# Substitutions in a minibinder against Peroxin-7

## Sequences and site

Target, Peroxin-7 from Mesangiospermae: MPVFKTPFNGYAVQFSPFYERRLAVATAQNFGILGNGRLHVLDLSPSPASPIAEVASYDTADGVYDVSWSESRDSLLAAAVADGSVRLYDAALPPPPTPSAPSSSTPARSTPSTTTPSAATPSSPPPGTTPSSSGPPTAPPASEPSANTPTAVWDVREPGSTMIIAGHDFEILSCDWNKYDDCILATASVDKSIKVWDVRNYRVPVAVMNGHSYAVRKVKFSPHRGSLIASCSYDMTVCLWDYMVEDALVGRYDHHTEFAVGVDMSVLVEGLLASTGWDELVYVWQHGTDPRAP

Starting minibinder, 88 residues: GQKLLEEIKKEIKKLIAQMAKSDENKEKVVADVKKEAYEGFSVEIFKNIVNAAQEVLKTATRQEKILLKYLLGLLTEPMRAVIAKENQ

Predicted structure:
Amino acid sequence: MPVFKTPFNGYAVQFSPFYERRLAVATAQNFGILGNGRLHVLDLSPSPASPIAEVASYDTADGVYDVSWSESRDSLLAAAVADGSVRLYDAALPPPPTPSAPSSSTPARSTPSTTTPSAATPSSPPPGTTPSSSGPPTAPPASEPSANTPTAVWDVREPGSTMIIAGHDFEILSCDWNKYDDCILATASVDKSIKVWDVRNYRVPVAVMNGHSYAVRKVKFSPHRGSLIASCSYDMTVCLWDYMVEDALVGRYDHHTEFAVGVDMSVLVEGLLASTGWDELVYVWQHGTDPRAP
Amino acid sequence: GQKLLEEIKKEIKKLIAQMAKSDENKEKVVADVKKEAYEGFSVEIFKNIVNAAQEVLKTATRQEKILLKYLLGLLTEPMRAVIAKENQ
């Protein structure tokens, strides 16, 4: 299985929407709490002896916990850094010198032109978003570096007006919108479950997917098949699910030896997956033909 | 110093043991620690916690590693707030 070793803990991974063999990986020292970060740009097709090669890297004084490719500029990346900044990198340019300078000089949050439209969650929940159940006190917002998620329903509403999904017994760690139905949302939680919601009838989930044995850290809808979801978990596995079938688990991949924290599905190559985790490894593989696919 | 590091390691082990008792205890510990962090942790305190946690992880069981890493992962949001404030 193709694998690349990062010096720091893996936090997020995303395939390029423009180049089939290109992906970016966000990494952070010390579990993302304190220390340096690094953004890696990788290429998948060098030689068989080195199936994944680094084509660029960018050092940061604080951890990098999310990454997003621009959908309009083929080499432009946005990276979320733990100091609260969003950093823009052009992977076609020579990498800048390692920034030991203050990252606060970057105007990270003044315009949405630096973020993808697919990932906005509030940096903090509104006062009314805490579930009334015995579950966790708050659902942490998803990472803010892609803060222009047009699919966060309560983000586009009047101030002080929110739609609250009392969705899980414990904290939600990730959410993602379906790529084919803008009312369908997936959530991943500390309660070990993935739930799929229709926001038009948000009181009852459309599907509940159990099978992870520990917290589910990230969930992503397939860009190719609207019922397919990839997940990664603190159980050190990546799973592939079809939420429209009763036996939803399509595949389970246990190649990580620590928390699996990032997962992505290529928009350009159907069935191509990437994952990264706290074992400092990036895996890229093609999942097999889904027997339930046409 | 070293004596502070050992005290923080002891507290970490105590918190992990409480977290292992039930999911309810786990979430109570996390909520209490996040509240304390928002109310008064400094960057220096976070540095000491990371150092102590790295030491605990060297001898931790698989379950203890999972619980400690879970706690650490949920401290990233308070830590980001402290770092962002210091960069102003």
């Amino acid at each position: 299985m193709p694998v690349f070793k990062t010096p720091f803990n893996g936090y997020a991974v995303q395939f390029s929407p423009f180049y089939e063999r290109r992906l970016a990986v966000a990494t952070a020292q010390n579990f993302g709490i304190l220390g340096n970060g690094r953004l890696h740009v990788l290429d998948l097709s060098p030689s068989p002896a080195s199936p994944i090669a680094e084509v660029a890297s960018y050092d940061t004084a604080d951890g990098v916990y999310d990454v997003s490719w621009s959908e309009s500029r083929d080499s432009l990346l946005a990276a979320a850094v733990a100091d609260g900044s969003v950093r823009l990198y052009d992977a076609a340019l020579p990498p800048p010198p390692t920034p030991s300078a203050p990252s606060s000089s970057t105007p990270a949050r003044s315009t949405p032109s630096t973020t993808t439209p697919s990932a906005a969650t509030p940096s903090s929940p509104p006062p009314g978003t805490t579930p009334s159940s015995s579950g966790p006190p708050t659902a942490p917002p998803a990472s803010e570096p892609s803060a222009n998620t047009p699919t966060a329903v309560w983000d586009v509403r009047e101030p002080g007006s929110t739609m609250i999904i009392a969705g899980h017994d414990f904290e939600i760690l990730s959410c993602d919108w379906n790529k084919y139905d803008d009312c369908i949302l997936a959530t991943a939680s500390v309660d070990k479950s993935i739930k799929v919601w229709d926001v038009r009838n948000y009181r009852v989930p459309v599907a509940v997917m159990n099978g992870h044995s520990y917290a589910v850290r990230k969930v992503k809808f397939s860009p190719h098949r609207g019922s397919l979801i990839a997940s990664c978990s603190y159980d050190m596995t990546v799973c592939l699910w079809d939420y429209m079938v009763e036996d939803a688990l399509v595949g389970r991949y246990d190649h990580h030896t620590e928390f699996a924290v990032g997962v992505d599905m290529s928009v350009l190559v159907e069935g191509l997956l990437a994952s990264t985790g706290w074992d400092e490894l990036v895996y890229v593989w093609q999942h097999g033909t889904d027997p339930r696919a046409p | 110093g070293q004596k502070l590091l050992e005290e923080i390691k002891k507290e970490i082990k105590k918190l992990i043991a409480q977290m292992a008792k039930s999911d309810e205890n786990k979430e109570k510990v996390v909520a209490d620690v996040k509240k304390e962090a928002y109310e008064g942790f400094s960057v220096e305190i976070f540095k000491n916690i990371v150092n102590a946690a790295q030491e605990v992880l060297k001898t931790a069981t698989r379950q203890e590693k999972i619980l400690l890493k879970y706690l650490l992962g949920l401290l990233t949001e308070p830590m980001r707030a402290v770092i962002a404030k210091e960069n102003q």

The site on the target is formed mostly by loops. One presents a hydrophobic run, F31, G32, I33 and L34, next to the polar N30. Elsewhere, the aromatic Y214, Y234, F259 and W278 offer flat surfaces, L173 and V190 add aliphatic ones, and E171, K192 and E258 supply charge. Binder helix 3 lies against the hydrophobic loop, helix 4 spans that loop and the aromatic residues, and helix 2 reaches target F170.

All structures and binding effects described here come from computation rather than measurement. Each variant is built on the running best, initially the starting design, and compared with it.

## Binder lysines at the interface

K34->Q removes a positive charge from helix 2, where the lysine only grazes target E171. The calculation is indifferent to the change, and the starting design stays in place. The glutamine makes equally marginal contact with E171, which suggests that the charge contributes little in this design.

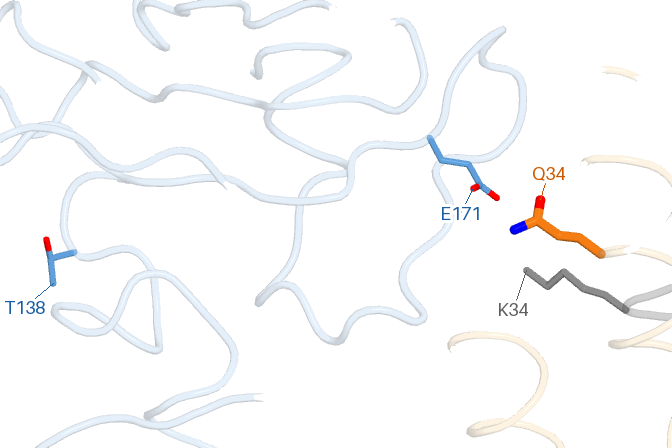
K34->Q is shown near target T138 and E171, with the old side chain in gray, the new one in orange and target residues in blue. Here and below, any dashes link polar atoms that lie close in one sampled model; some don't hold up in repeat predictions, and the text doesn't count them.

K69->F replaces a helix 4 lysine that forms a salt bridge with target E258 and rests against target F259 and W278. The result is a predicted loss, so the lysine is kept. The variant cannot be placed reliably on the target, leaving its contacts unknown. Lysine can lay its hydrocarbon stem along aromatic rings while its tip pairs with an acid, and phenylalanine probably falls short because it cannot do both.

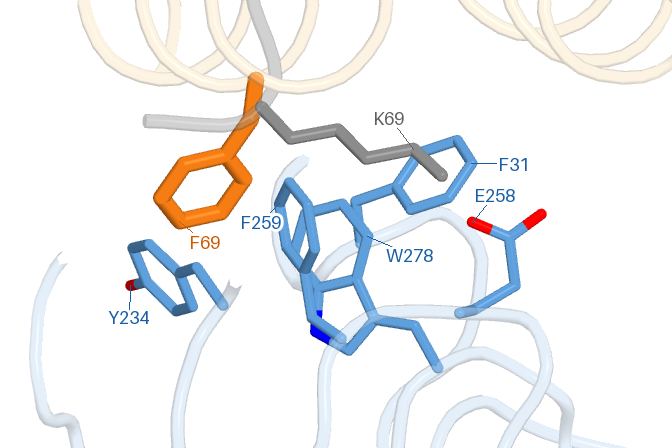
K69->F is shown with target F31, Y234, E258, F259 and W278.

In helix 3, K47->L alters a residue that leans on target L34. This variant is disfavored by the calculation and is set aside. No dependable binding arrangement emerges for it. Leucine would seem a natural partner for another leucine, so the original contact does not explain the result.

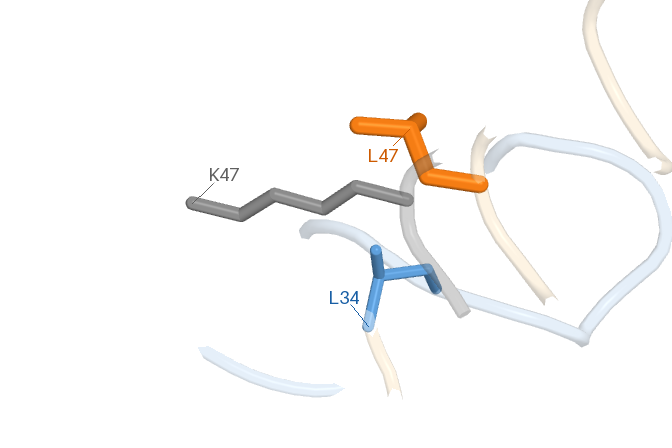
K47->L is shown beside target L34.

## Helix 4 and the surface around target L173

L74->F puts an aromatic ring where the binder's leucine sits against target L173. The modelled interaction gets much stronger, and the variant becomes the running best. F74 retains the contact with L173 and also reaches target V190 and Y234. The larger, flatter side chain likely covers hydrophobic surface that leucine leaves exposed, linking the aliphatic residues to the tyrosine.

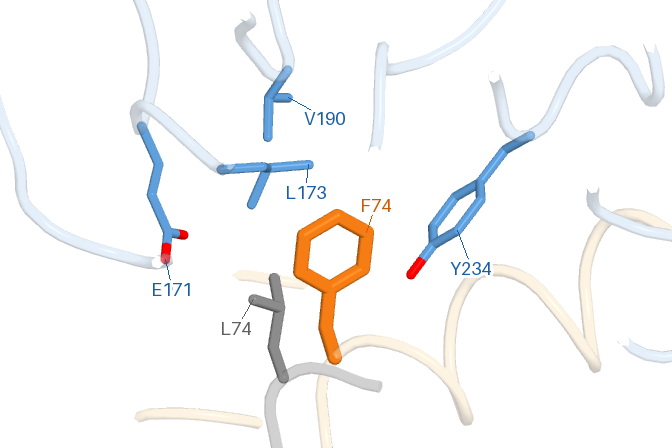
L74->F is shown among target E171, L173, V190 and Y234.

Near the end of helix 4, K85->A shortens a side chain that has no persistent contact with the target. Predicted binding is essentially unchanged, and the substitution is not carried forward. The alanine also stays clear of the target, as expected for a position outside the interface.

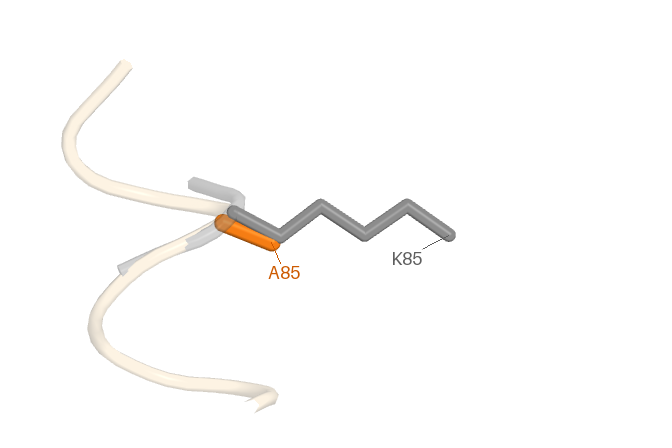
K85->A is shown with no target residue close enough to be drawn.

## Polar and charged contacts

Q54->N shortens by one carbon the helix 3 side chain that hydrogen-bonds to target N30. The calculation finds little to choose between the two, and glutamine stays. N54 loses the hydrogen bond and only brushes target F31, while binder K26 comes near the similarly charged target K192. The bond to N30 therefore appears dispensable.

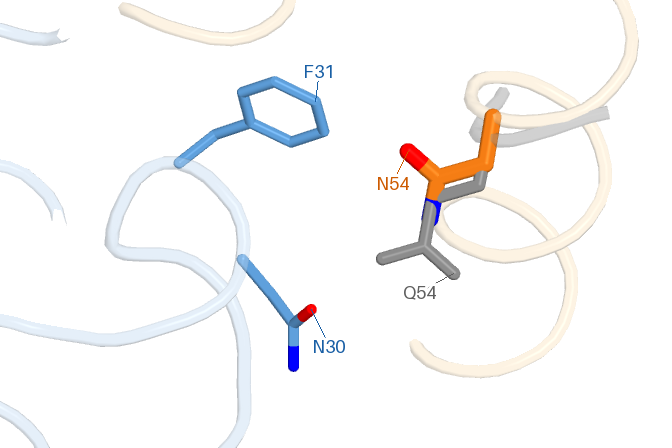
Q54->N is shown with target N30 and F31.

D23->E + E77->N changes two acidic binder residues: D23 in helix 2 forms a salt bridge with target K192, and E77 in helix 4 lies near another acid, target E171. Together they bring neither a predicted gain nor a loss, and neither is retained. E23 preserves the salt bridge, while N77 has no lasting target contact. Elsewhere, binder V43 meets target L34, and binder T76 loses its contact with target I33. Removing a repulsion might be expected to help, but either it matters little here or the other changes offset it.

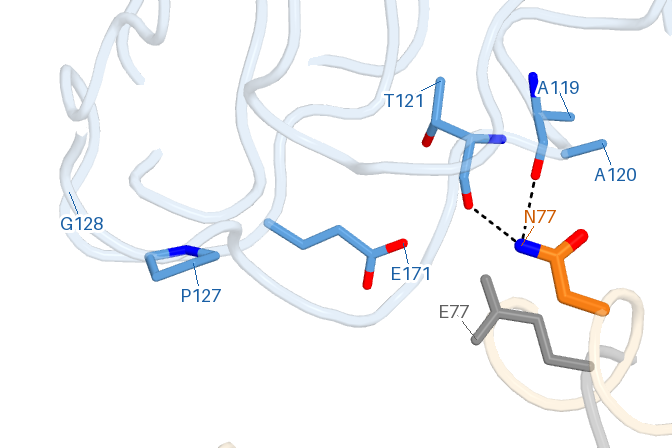
E77->N is shown with nearby target residues, including T121, P127 and E171.

## The hydrophobic loop and helix 2

M79->A trims a helix 4 methionine that, in the running best, lies across target I33 and L34. The calculation favors the variant, so A79 joins F74 in the running best. Alanine still touches I33, and new contacts form between binder Q54 and target F31 and between binder I83 and target L34. A small side chain may let the neighboring parts of the binder settle more closely against the loop.

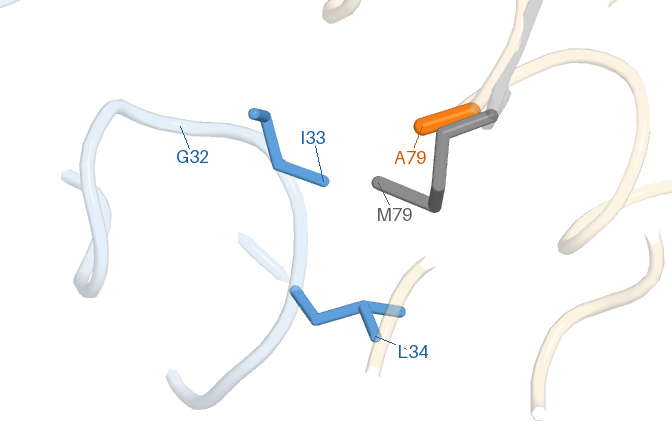
M79->A is shown against target G32, I33 and L34.

K26->G + A79->V removes a helix 2 side chain that skims target Y214 and enlarges the alanine resting on target I33. A large predicted loss follows, and the pair is dropped. G26 has no stable target contact, V79 touches both I33 and L34, and the salt bridge from binder D23 to target K192 disappears. Glycine may loosen helix 2, and the branched valine may crowd the loop, as methionine perhaps does. The two effects cannot be separated here.

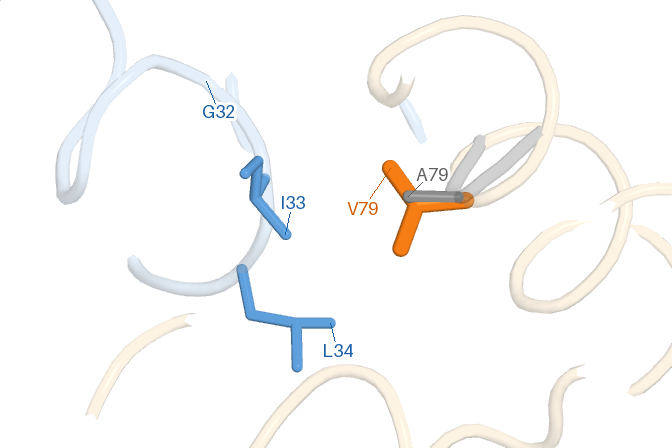
A79->V is shown against target G32, I33 and L34.

K47->R exchanges the binder lysine beside target L34 for another long, positively charged residue. The modelled interaction holds steady, and lysine remains. Arginine makes the same contact with L34. Since arginine is tolerated and leucine is disfavored, length or charge may matter more here than hydrophobicity, although the two are tested in different backgrounds.

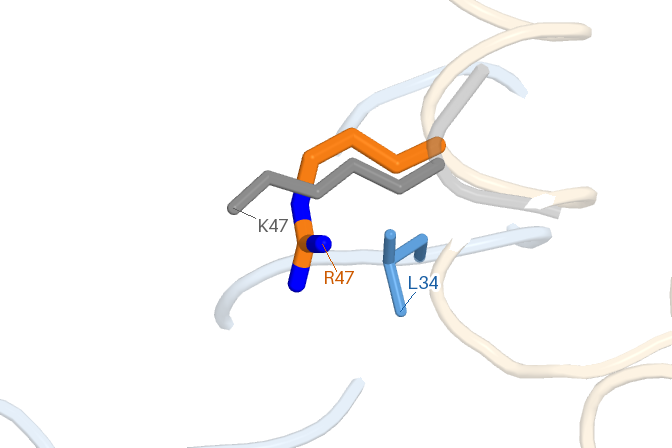
K47->R is shown beside target L34.

E27->M + E77->L makes two binder glutamates hydrophobic, one in helix 2 against target F170 and the other near target E171. The modelled interaction gets weaker, and both glutamates are kept. M27 still rests on F170, and L77 finds no consistent partner. These contacts do not explain the result, though exposed hydrophobic side chains may carry a cost when they add no packing. Neither substitution can be blamed alone.

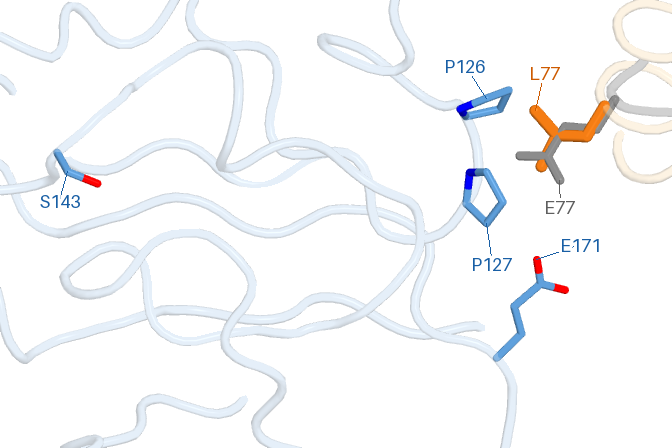
E77->L is shown with target P126, P127, S143 and E171.

## From the hydrophobic loop to the aromatic patch

L72->K introduces a charge in helix 4, where leucine nestles against target F31 and I33. The calculation strongly disfavors it, and leucine is retained. The variant yields no trustworthy placement from which to read new contacts. A likely reason is the cost of stripping water from a charged group and pressing it against nonpolar side chains.

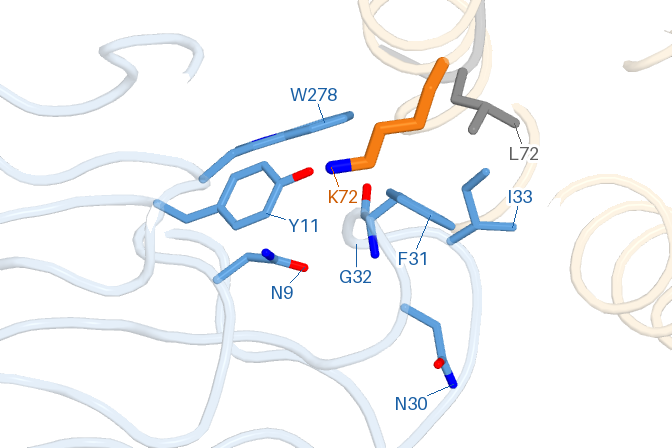
L72->K is laid onto the earlier design's pose, with nearby target residues including Y11, F31, I33 and W278.

V43->L + G73->A enlarges two binder residues: V43 in helix 3 contacts target L34, and G73 in helix 4 makes a backbone hydrogen bond to target Y234. The pair gives a predicted gain, and both enter the running best. L43 has only glancing contact with L34, whereas A73 fits against target Y234 and W278. Alanine plausibly fills a small gap by these rings and steadies the helix better than glycine, but neither substitution is tested alone, so the credit belongs to the pair.

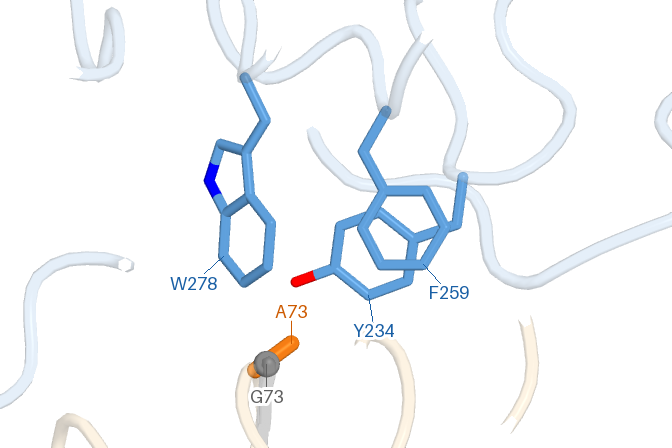
G73->A is shown with target Y234, F259 and W278.

Q54->F replaces the binder glutamine that now both hydrogen-bonds to target N30 and touches target F31. The calculation rates the variant level with the running best, and it is not adopted. F54 lies against N30 and F31 without the hydrogen bond. With glutamine, asparagine and phenylalanine faring alike, this position seems permissive.

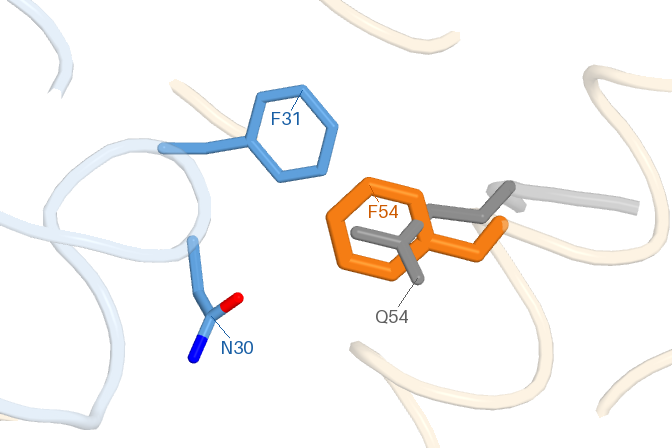
Q54->F is shown with target N30 and F31.

## The whole interface

The best design overall carries V43->L + G73->A + L74->F + M79->A, and the calculation favors it over the start by a wide margin. Its interface is predicted with confidence.

Its sequence is: GQKLLEEIKKEIKKLIAQMAKSDENKEKVVADVKKEAYEGFSLEIFKNIVNAAQEVLKTATRQEKILLKYLLAFLTEPARAVIAKENQ

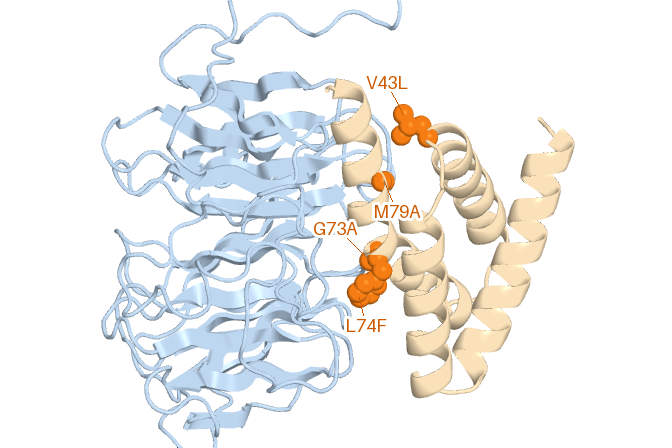
The whole final complex is shown with the target in pale blue, the binder in pale orange and the side chains that differ from the start as orange spheres.

The predictions favor a binder whose helix 4 carries most of the interface, with side chains sized to the surface beneath them. Binder position 74 does best with an aromatic ring reaching target V190 and Y234. Position 72 suits a hydrophobic residue against target F31 and I33, and position 69 a lysine that pairs with target E258 while lying along F259 and W278. Alanine is favored at binder position 79, facing target I33, and also at 73, facing target Y234 and W278, at least together with leucine at 43.

Around this core, the predictions favor a long, positive side chain at binder position 47 and accept either acid at 23, opposite target K192. Binder positions 34, 54 and 85 tolerate the substitutions tried. The changes to avoid are lysine at 72, phenylalanine at 69 and leucine at 47, along with two combinations: glycine at 26 with valine at 79, and methionine at 27 with leucine at 77.